# Fitting a minibinder to a thiamine-binding domain

The target is a thiamine-binding protein domain-containing protein, or possibly one domain of it. Its binding site spans strands, adjoining loops and part of a helix.

Target sequence: MPIAELTVVPLGTKETSLSKYVADCHQILKEQDKVEYQLTPMGTVLEGDLEDIFAITQKMHEVPFENGALRVTTSLKIDDRRDKKGSMKQKLDSVESKLK

Starting minibinder, 94 residues: GITLLSTEVEKEEGFALIQFLFQDDKRNLYNMILAVEDDGIWQLIQISQDAKTGELDYSMYNLPELKGIDIDKKSVQELRDILKEFSIKFLENQ

Predicted starting complex, target first:
Amino acid sequence: MPIAELTVVPLGTKETSLSKYVADCHQILKEQDKVEYQLTPMGTVLEGDLEDIFAITQKMHEVPFENGALRVTTSLKIDDRRDKKGSMKQKLDSVESKLK
Amino acid sequence: GITLLSTEVEKEEGFALIQFLFQDDKRNLYNMILAVEDDGIWQLIQISQDAKTGELDYSMYNLPELKGIDIDKKSVQELRDILKEFSIKFLENQ
Repeated sequence: MPIAELTVVPLGTKETSLSKYVADCHQILKEQDKVEYQLTPMGTVLEGDLEDIFAITQKMHEVPFENGALRVTTSLKIDDRRDKKGSMKQKLDSVESKLK
Repeated sequence: GITLLSTEVEKEEGFALIQFLFQDDKRNLYNMILAVEDDGIWQLIQISQDAKTGELDYSMYNLPELKGIDIDKKSVQELRDILKEFSIKFLENQ
């Protein structure tokens, strides 16, 4: 399952409070169930299908513009592990080898 | 004390952005994002996390006291050192 770290940074705003930007971004995350999320001081950790991660990223990127920002820099770091094809047997074998 | 955990520096046409992750001795976390655009006006976004509750706090500041910094005449290391020292003092005075 892809895991991502998303950081959205508004620039050029006259506002001294980020509360509305944060609330609007959090509402976007709360109103969907395709992507699991956790807010952190470094940004938002996302877990879900890659297409859904990109879709929610685009929505969150737009929030500062809707609130008067004129420039946004957005970082998305994706860790997408596909080197192990999961099977019930393969997961059980891995657990047993760690218990020894 | 204030411990620096990580630094990221980003320069794009028309701006520079420096990000520090600090931790205090109570293990609270502070992400301090300092940015300047071509108008020379520095902004700070501070994201703090309380170690006990996990609660996040978000603040933005304009930093007129940094206006005199000439980013074209300073090395990346000099700029990083200036902004790191500023950021630590800023946190200590809160």

The binder meets this site mainly through its strands. Its Leu29, Asn31, Ile47, Gln49 and Leu56 gather around target Pro41. Binder Ile45, Tyr58 and Met60 lie against target Leu18, while binder Phe15 rests on target Leu11 and Arg71.

All structures and outcomes here are computed predictions, untested by experiment. Each variant makes substitutions in the current lead, the best binder so far, and is compared with it.

## I45A and L56F

True or false: the I45A, L56F variant binds less tightly than the starting design? True, it is predicted to bind far less tightly. Binder Ile45 touches target Pro10 and Leu18, and binder Leu56 touches target Leu39, Thr40 and Pro41. The variant has no reliable placement on the target. Alanine may leave a gap, and phenylalanine may crowd its neighbours.

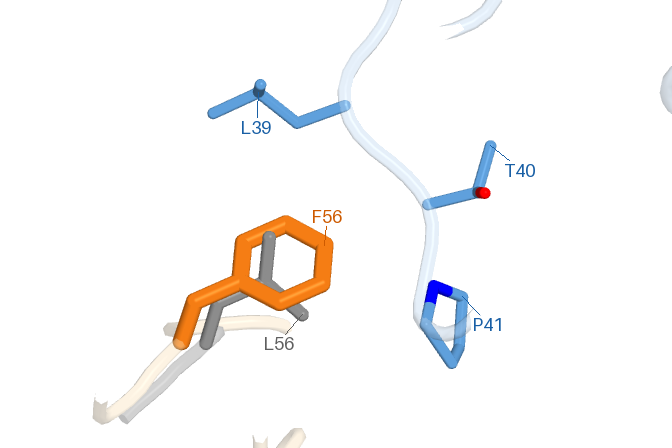
L56F beside target Leu39, Thr40 and Pro41, with the old side chain gray, the new one orange and target residues blue. The close-ups each come from a single predicted structure, whose polar contacts are dashed; only those that persist from model to model count as bonds in the text.

## A35L, I45G, I47L and Q49G

Is the A35L, I45G, I47L, Q49G variant worse at binding? Yes, it is predicted to be much worse, with no dependable bound structure. The glycines remove side chains that meet target Pro10, Leu18 and Pro41, and may also loosen the binder's strand. The two leucines could contribute as well.

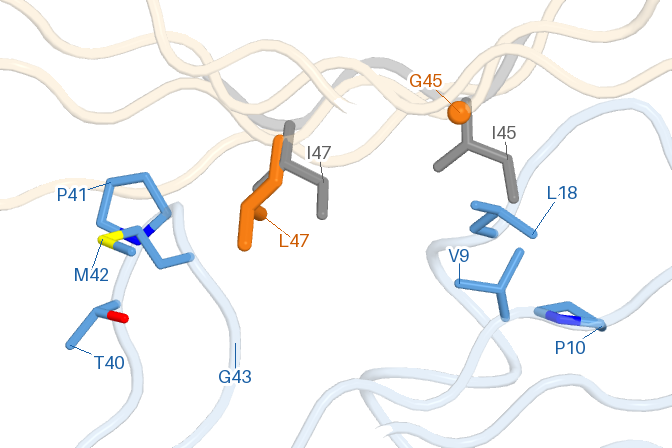
I45G and I47L near target Pro10, Leu18 and Pro41.

## A35V and M60L

Is A35V with M60L affinity-enhancing, affinity-reducing or neutral? Affinity-enhancing in the prediction, so it becomes the current lead. Binder Ala35 only grazes target Leu11, whereas the larger valine, well suited to strands, settles against it. Binder Leu60 keeps methionine's contacts with target Thr16 and Leu18. Binder Glu37 also reaches target Leu11, and binder Phe15 reaches target Thr73. Better coverage of the target's Leu11 is a plausible explanation, though neither substitution is tested alone.

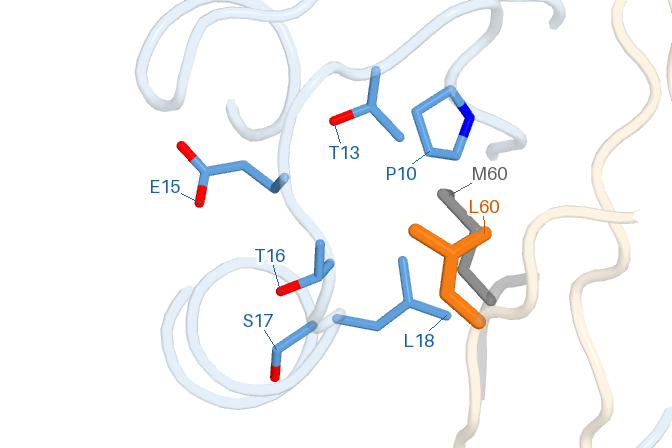
M60L beside target Thr16 and Leu18.

## F15P, E37D, I47P and Q49E

If your budget covers only improvements, does F15P, E37D, I47P, Q49E qualify? It doesn't; predicted binding falls sharply, and the complex becomes uncertain. The replaced residues touch target Leu11, Arg71, Thr73 and Pro41. Proline lacks the backbone hydrogen used in strand pairing, so two new prolines may disrupt the binder's sheet.

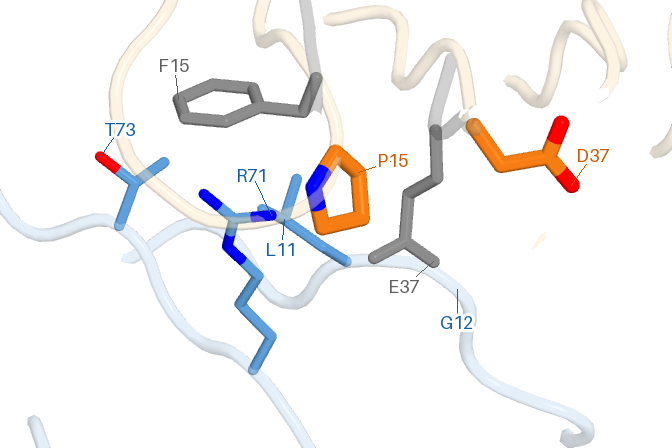
F15P and E37D near target Leu11, Arg71 and Thr73, with the variant laid onto the earlier design's pose.

## E13D and L56R

Briefly, what do E13D and L56R do to binding? They greatly impair predicted binding, leaving no trustworthy arrangement of the two chains. In the current lead, binder Glu13 hydrogen-bonds through its backbone to target Arg71. Aspartate might alter that loop, while arginine brings a long, charged side chain where binder Leu56 meets an uncharged patch.

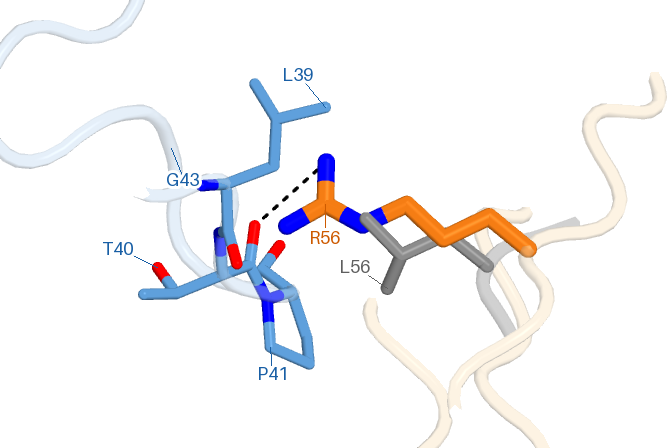
L56R beside target Leu39, Thr40 and Pro41.

## L17A and L56I

True or false: L17A with L56I weakens binding? True, the predicted loss is large, and the binder cannot be placed reliably. Alanine probably falls short of target Val9, which binder Leu17 touches. Isoleucine keeps binder position 56 hydrophobic but branches nearer the backbone, so it may fit differently.

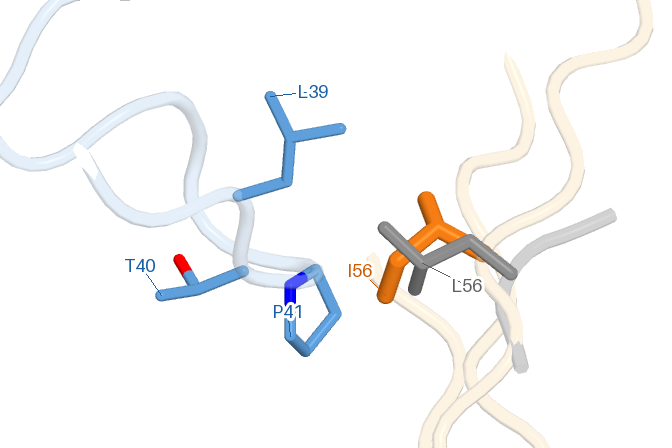
L56I beside target Leu39, Thr40 and Pro41.

## I47S and K84Q

Is the I47S, K84Q variant a poorer binder than the current lead? Yes, it is predicted to be poorer. Binder Ser47 still touches target Pro41 and even adds a hydrogen bond to its backbone, while binder position 84, in a helix, has no stable target contact in either form. The new bond may not repay the loss of isoleucine's hydrophobic surface.

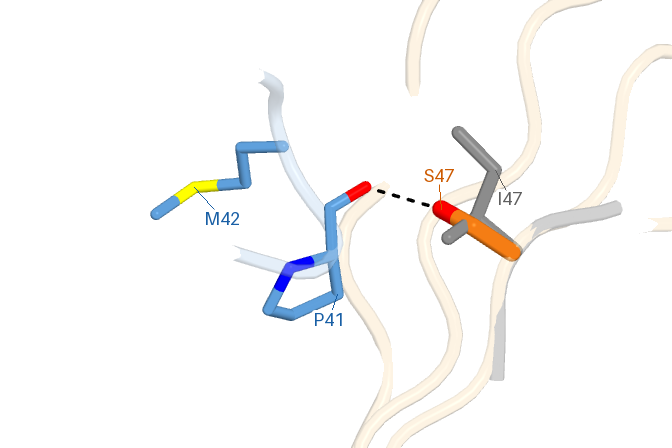
I47S beside target Pro41 and Met42.

## E10Q and S59K

Does E10Q with S59K enhance affinity, reduce it or leave it alone? It enhances predicted affinity, and both substitutions are carried forward. Before and after, binder position 10 only brushes target Thr73 and Ser75, and binder position 59 only brushes target Leu18. The binder becomes less negatively charged, but the contacts do not explain the gain.

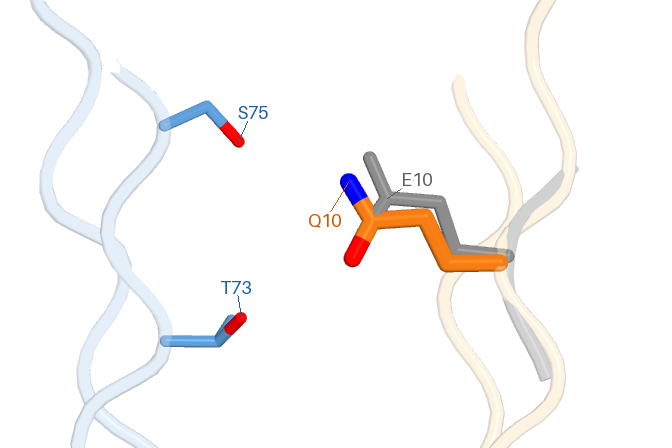
E10Q near target Thr73 and Ser75.

## I33V, V35A, I45M and L56R

Does I33V, V35A, I45M, L56R earn a place on a shortlist of improvements? It doesn't; computed binding drops steeply, and no credible complex emerges. The first two substitutions shorten side chains facing target Val9 and Leu11, and the third reshapes one facing target Leu18. Binder Arg56 again accompanies a large loss, though never in isolation.

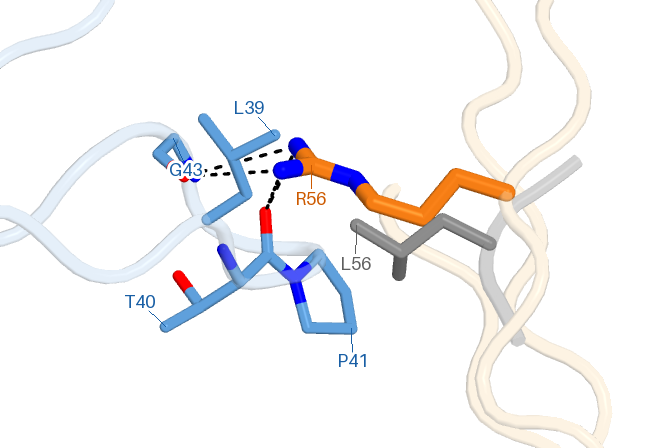
L56R near target Leu39, Thr40, Pro41 and Gly43.

## I45W and I47E

In short, how do I45W and I47E affect binding? They are predicted to impair it severely, with the binder's position left unresolved. Tryptophan may be too bulky where binder Ile45 meets target Leu18. Glutamate puts a charge where binder Ile47 covers the nonpolar ring of target Pro41, probably a poor match.

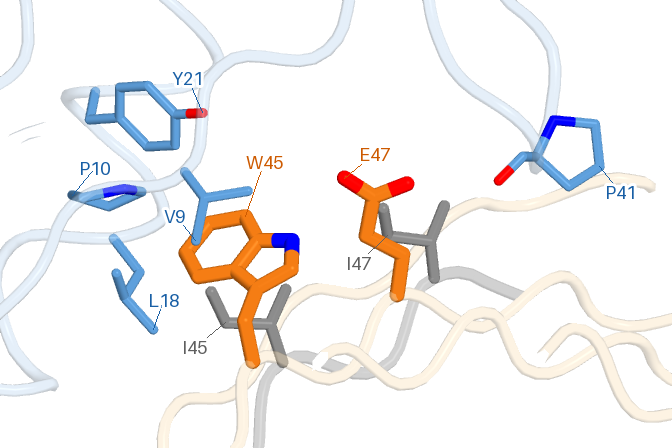
I45W and I47E near target Pro10, Leu18, Tyr21 and Pro41.

## D57T and K67E

True or false: the D57T, K67E variant binds less tightly than the current lead? False; predicted binding is roughly equal, and the variant is set aside. Neither binder position, 57 in a strand or 67 in a loop, keeps contact with the target before or after, which fits the neutral result.

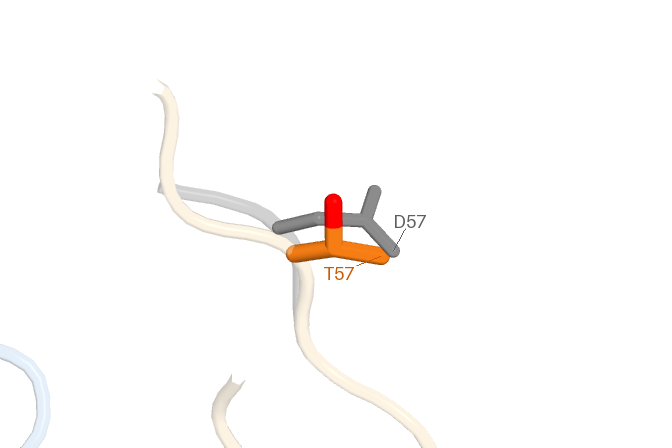
D57T, with no target residue close enough to be drawn.

## L21M and K59R

Is L21M with K59R worse at binding? Yes, it is modelled as worse. Binder Met21 keeps leucine's contact with target Met42 and adds target Pro41, but binder Asn31 loses its own contact with that target methionine. Binder Arg59, like the lysine, hardly reaches target Leu18. The added contact may come at a neighbour's expense.

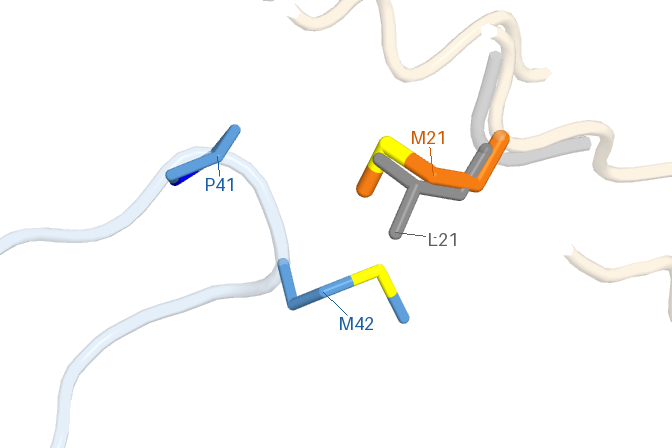
L21M beside target Pro41 and Met42.

## Q10I and F15H

Would you class Q10I with F15H as affinity-enhancing, affinity-reducing or neutral? Affinity-reducing, by prediction. Binder His15 hydrogen-bonds to target Arg71 but gives up phenylalanine's contacts with target Leu11 and Thr73. The backbones of binder Glu13 and Gly14 lose their bonds to that arginine, and binder Ile10 makes no lasting contact. These losses seem to outweigh new contacts from binder Leu17 to target Thr73 and binder Ile45 to target Pro10.

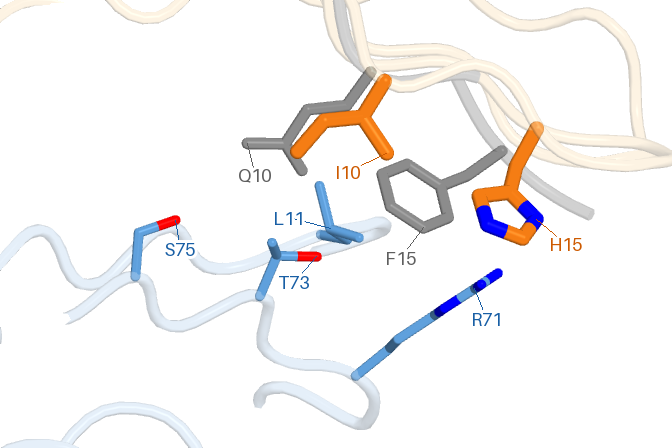
F15H and Q10I near target Leu11, Arg71, Thr73 and Ser75.

## Q43F and I45T

With funds only for tighter binders, would you order Q43F with I45T? No; expected binding goes far down. Binder Gln43 hydrogen-bonds to the backbone of target Thr13, which phenylalanine's side chain cannot do. The smaller, more polar threonine only skims target Leu18. Both contacts fade, so either could drive the loss.

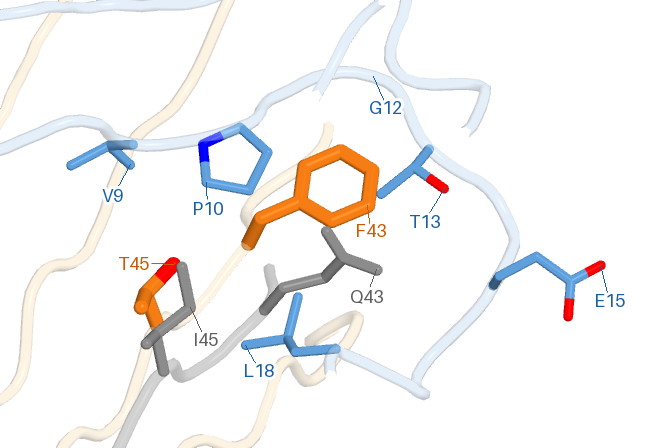
Q43F and I45T near target Pro10, Thr13 and Leu18.

## E13D and F15Q

Briefly, what becomes of binding with E13D and F15Q? It suffers greatly in the prediction. Binder Gln15 hydrogen-bonds to target Arg71 but loses the ring's packing. Binder positions 13 and 14 lose their backbone bonds to that arginine, and binder Leu17 leaves target Val9. As with histidine, a polar bond seems a poor trade for phenylalanine.

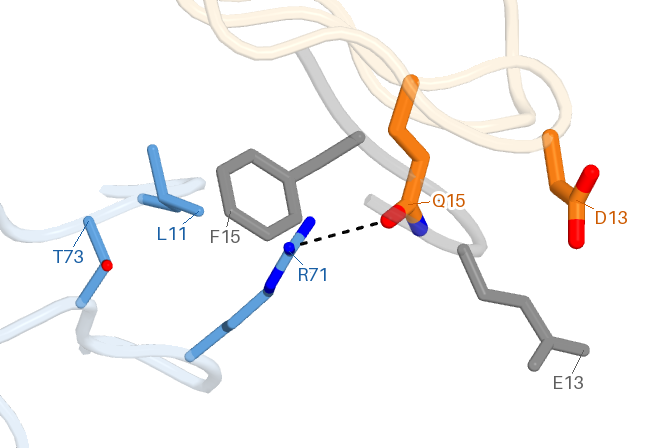
F15Q and E13D near target Leu11, Arg71 and Thr73.

## E13M and Q49R

True or false: E13M with Q49R loosens binding? True, it is predicted to bind less tightly. Binder Met13 keeps the backbone bond to target Arg71, and binder Arg49 still lies against target Pro41, so the contacts leave this loss unexplained.

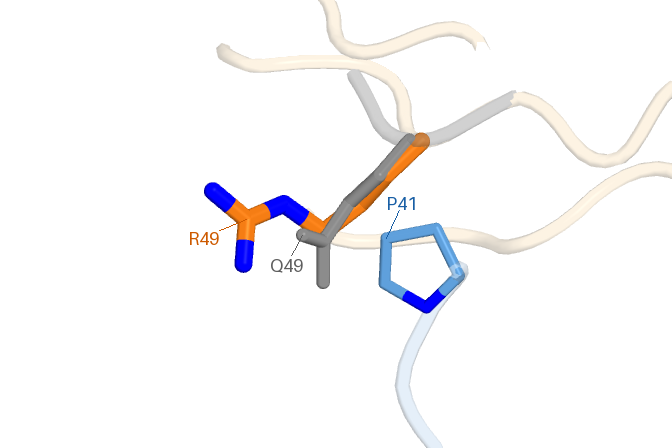
Q49R beside target Pro41.

## Q10Y, F15Q, L56F and L60Y

Does the Q10Y, F15Q, L56F, L60Y variant bind worse than the current lead? Yes, far worse by prediction, and no convincing bound structure appears. It removes the ring covering target Leu11 and puts bulky aromatics in place of leucines facing target Pro41 and Leu18. F15Q and L56F each appear in earlier large losses, but their effects cannot be separated here.

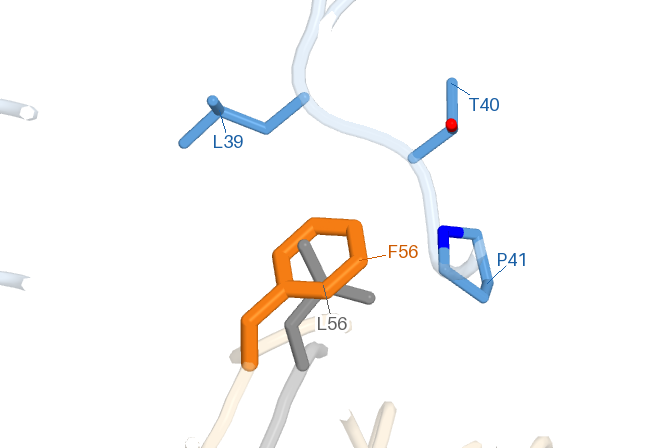
L56F near target Leu39, Thr40 and Pro41.

## A16L, L60K, K67E and I71V

Is A16L, L60K, K67E, I71V affinity-enhancing, affinity-reducing or neutral? Affinity-enhancing as computed, and it becomes the current lead. Binder Lys60 keeps the contacts with target Thr16 and Leu18, and now touches target Glu15 and hydrogen-bonds to its backbone. Lysine's hydrocarbon stem and polar tip may suit this mixed surface.

Target Lys14 gains a salt bridge with binder Asp39 and a contact with binder Ile41, and binder Ile45 regains target Pro10. Binder Gly14 loses its bond to target Arg71, and binder Ile33 leaves target Val9. The other three substituted positions make no persistent target contact, but may still contribute.

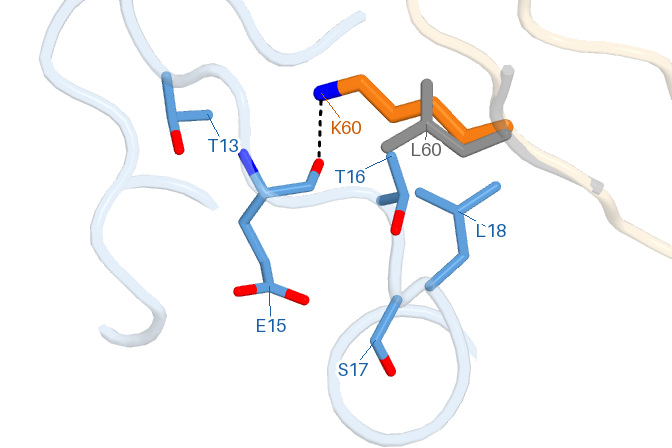
L60K beside target Glu15, Thr16 and Leu18.

## E13Y, F15L, Q43R and Q49E

If only improvements fit the budget, does E13Y, F15L, Q43R, Q49E qualify? It doesn't; predicted binding declines heavily. Binder Leu15 reaches target Leu11 and Thr73 but no longer Arg71, and binder Arg43 loses glutamine's bond to target Thr13. Binder Asp39 and Ile41 release target Lys14, and binder Lys60 stops packing against target Glu15. Binder Tyr13 and Glu49 preserve the earlier contacts, making F15L and Q43R the likelier causes.

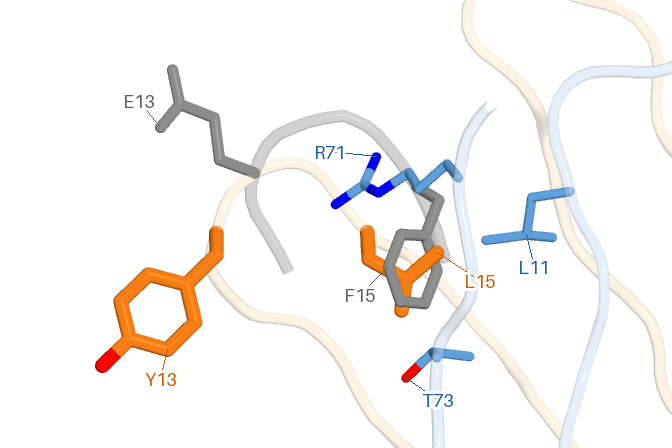
F15L and E13Y near target Leu11, Arg71 and Thr73.

## What the target asks of a binder

The best design is the A16L, L60K, K67E, I71V variant, which also inherits E10Q, A35V and S59K. It is predicted to bind far better than the start, with a confidently modelled interface.

Final sequence: GITLLSTEVQKEEGFLLIQFLFQDDKRNLYNMILVVEDDGIWQLIQISQDAKTGELDYKKYNLPELEGIDVDKKSVQELRDILKEFSIKFLENQ

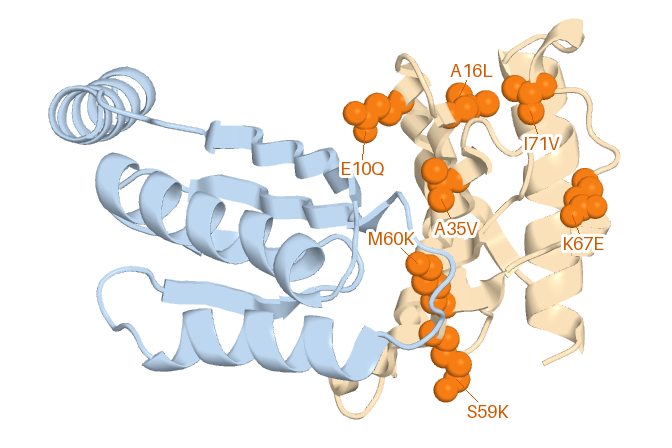
The whole final complex, with the target pale blue, the binder pale orange and side chains that differ from the start as orange spheres.

The predictions favor a closely fitted hydrophobic face, although every variant combines substitutions, so individual preferences are inferred. On the binder, that means aromatic Phe15 against target Leu11, Arg71 and Thr73, supported by aliphatic side chains: Leu17 on target Val9, Leu21 on target Met42, Val35 on target Leu11, Ile45 on target Pro10, and Ile47 and Leu56 around target Pro41.

Along the target loop from Gly12 to Glu15, they favor polar partners. Binder Gln43, Lys60 and Asn62 hydrogen-bond to its backbone, while binder Glu37 and Asp39 pair with the charge of target Lys14. They disfavor variants that put glycine or proline in the contacting strands, shrink or enlarge the side chain at binder position 45, replace binder Leu56, or trade hydrophobic contact at binder positions 15 and 47 for a hydrogen bond.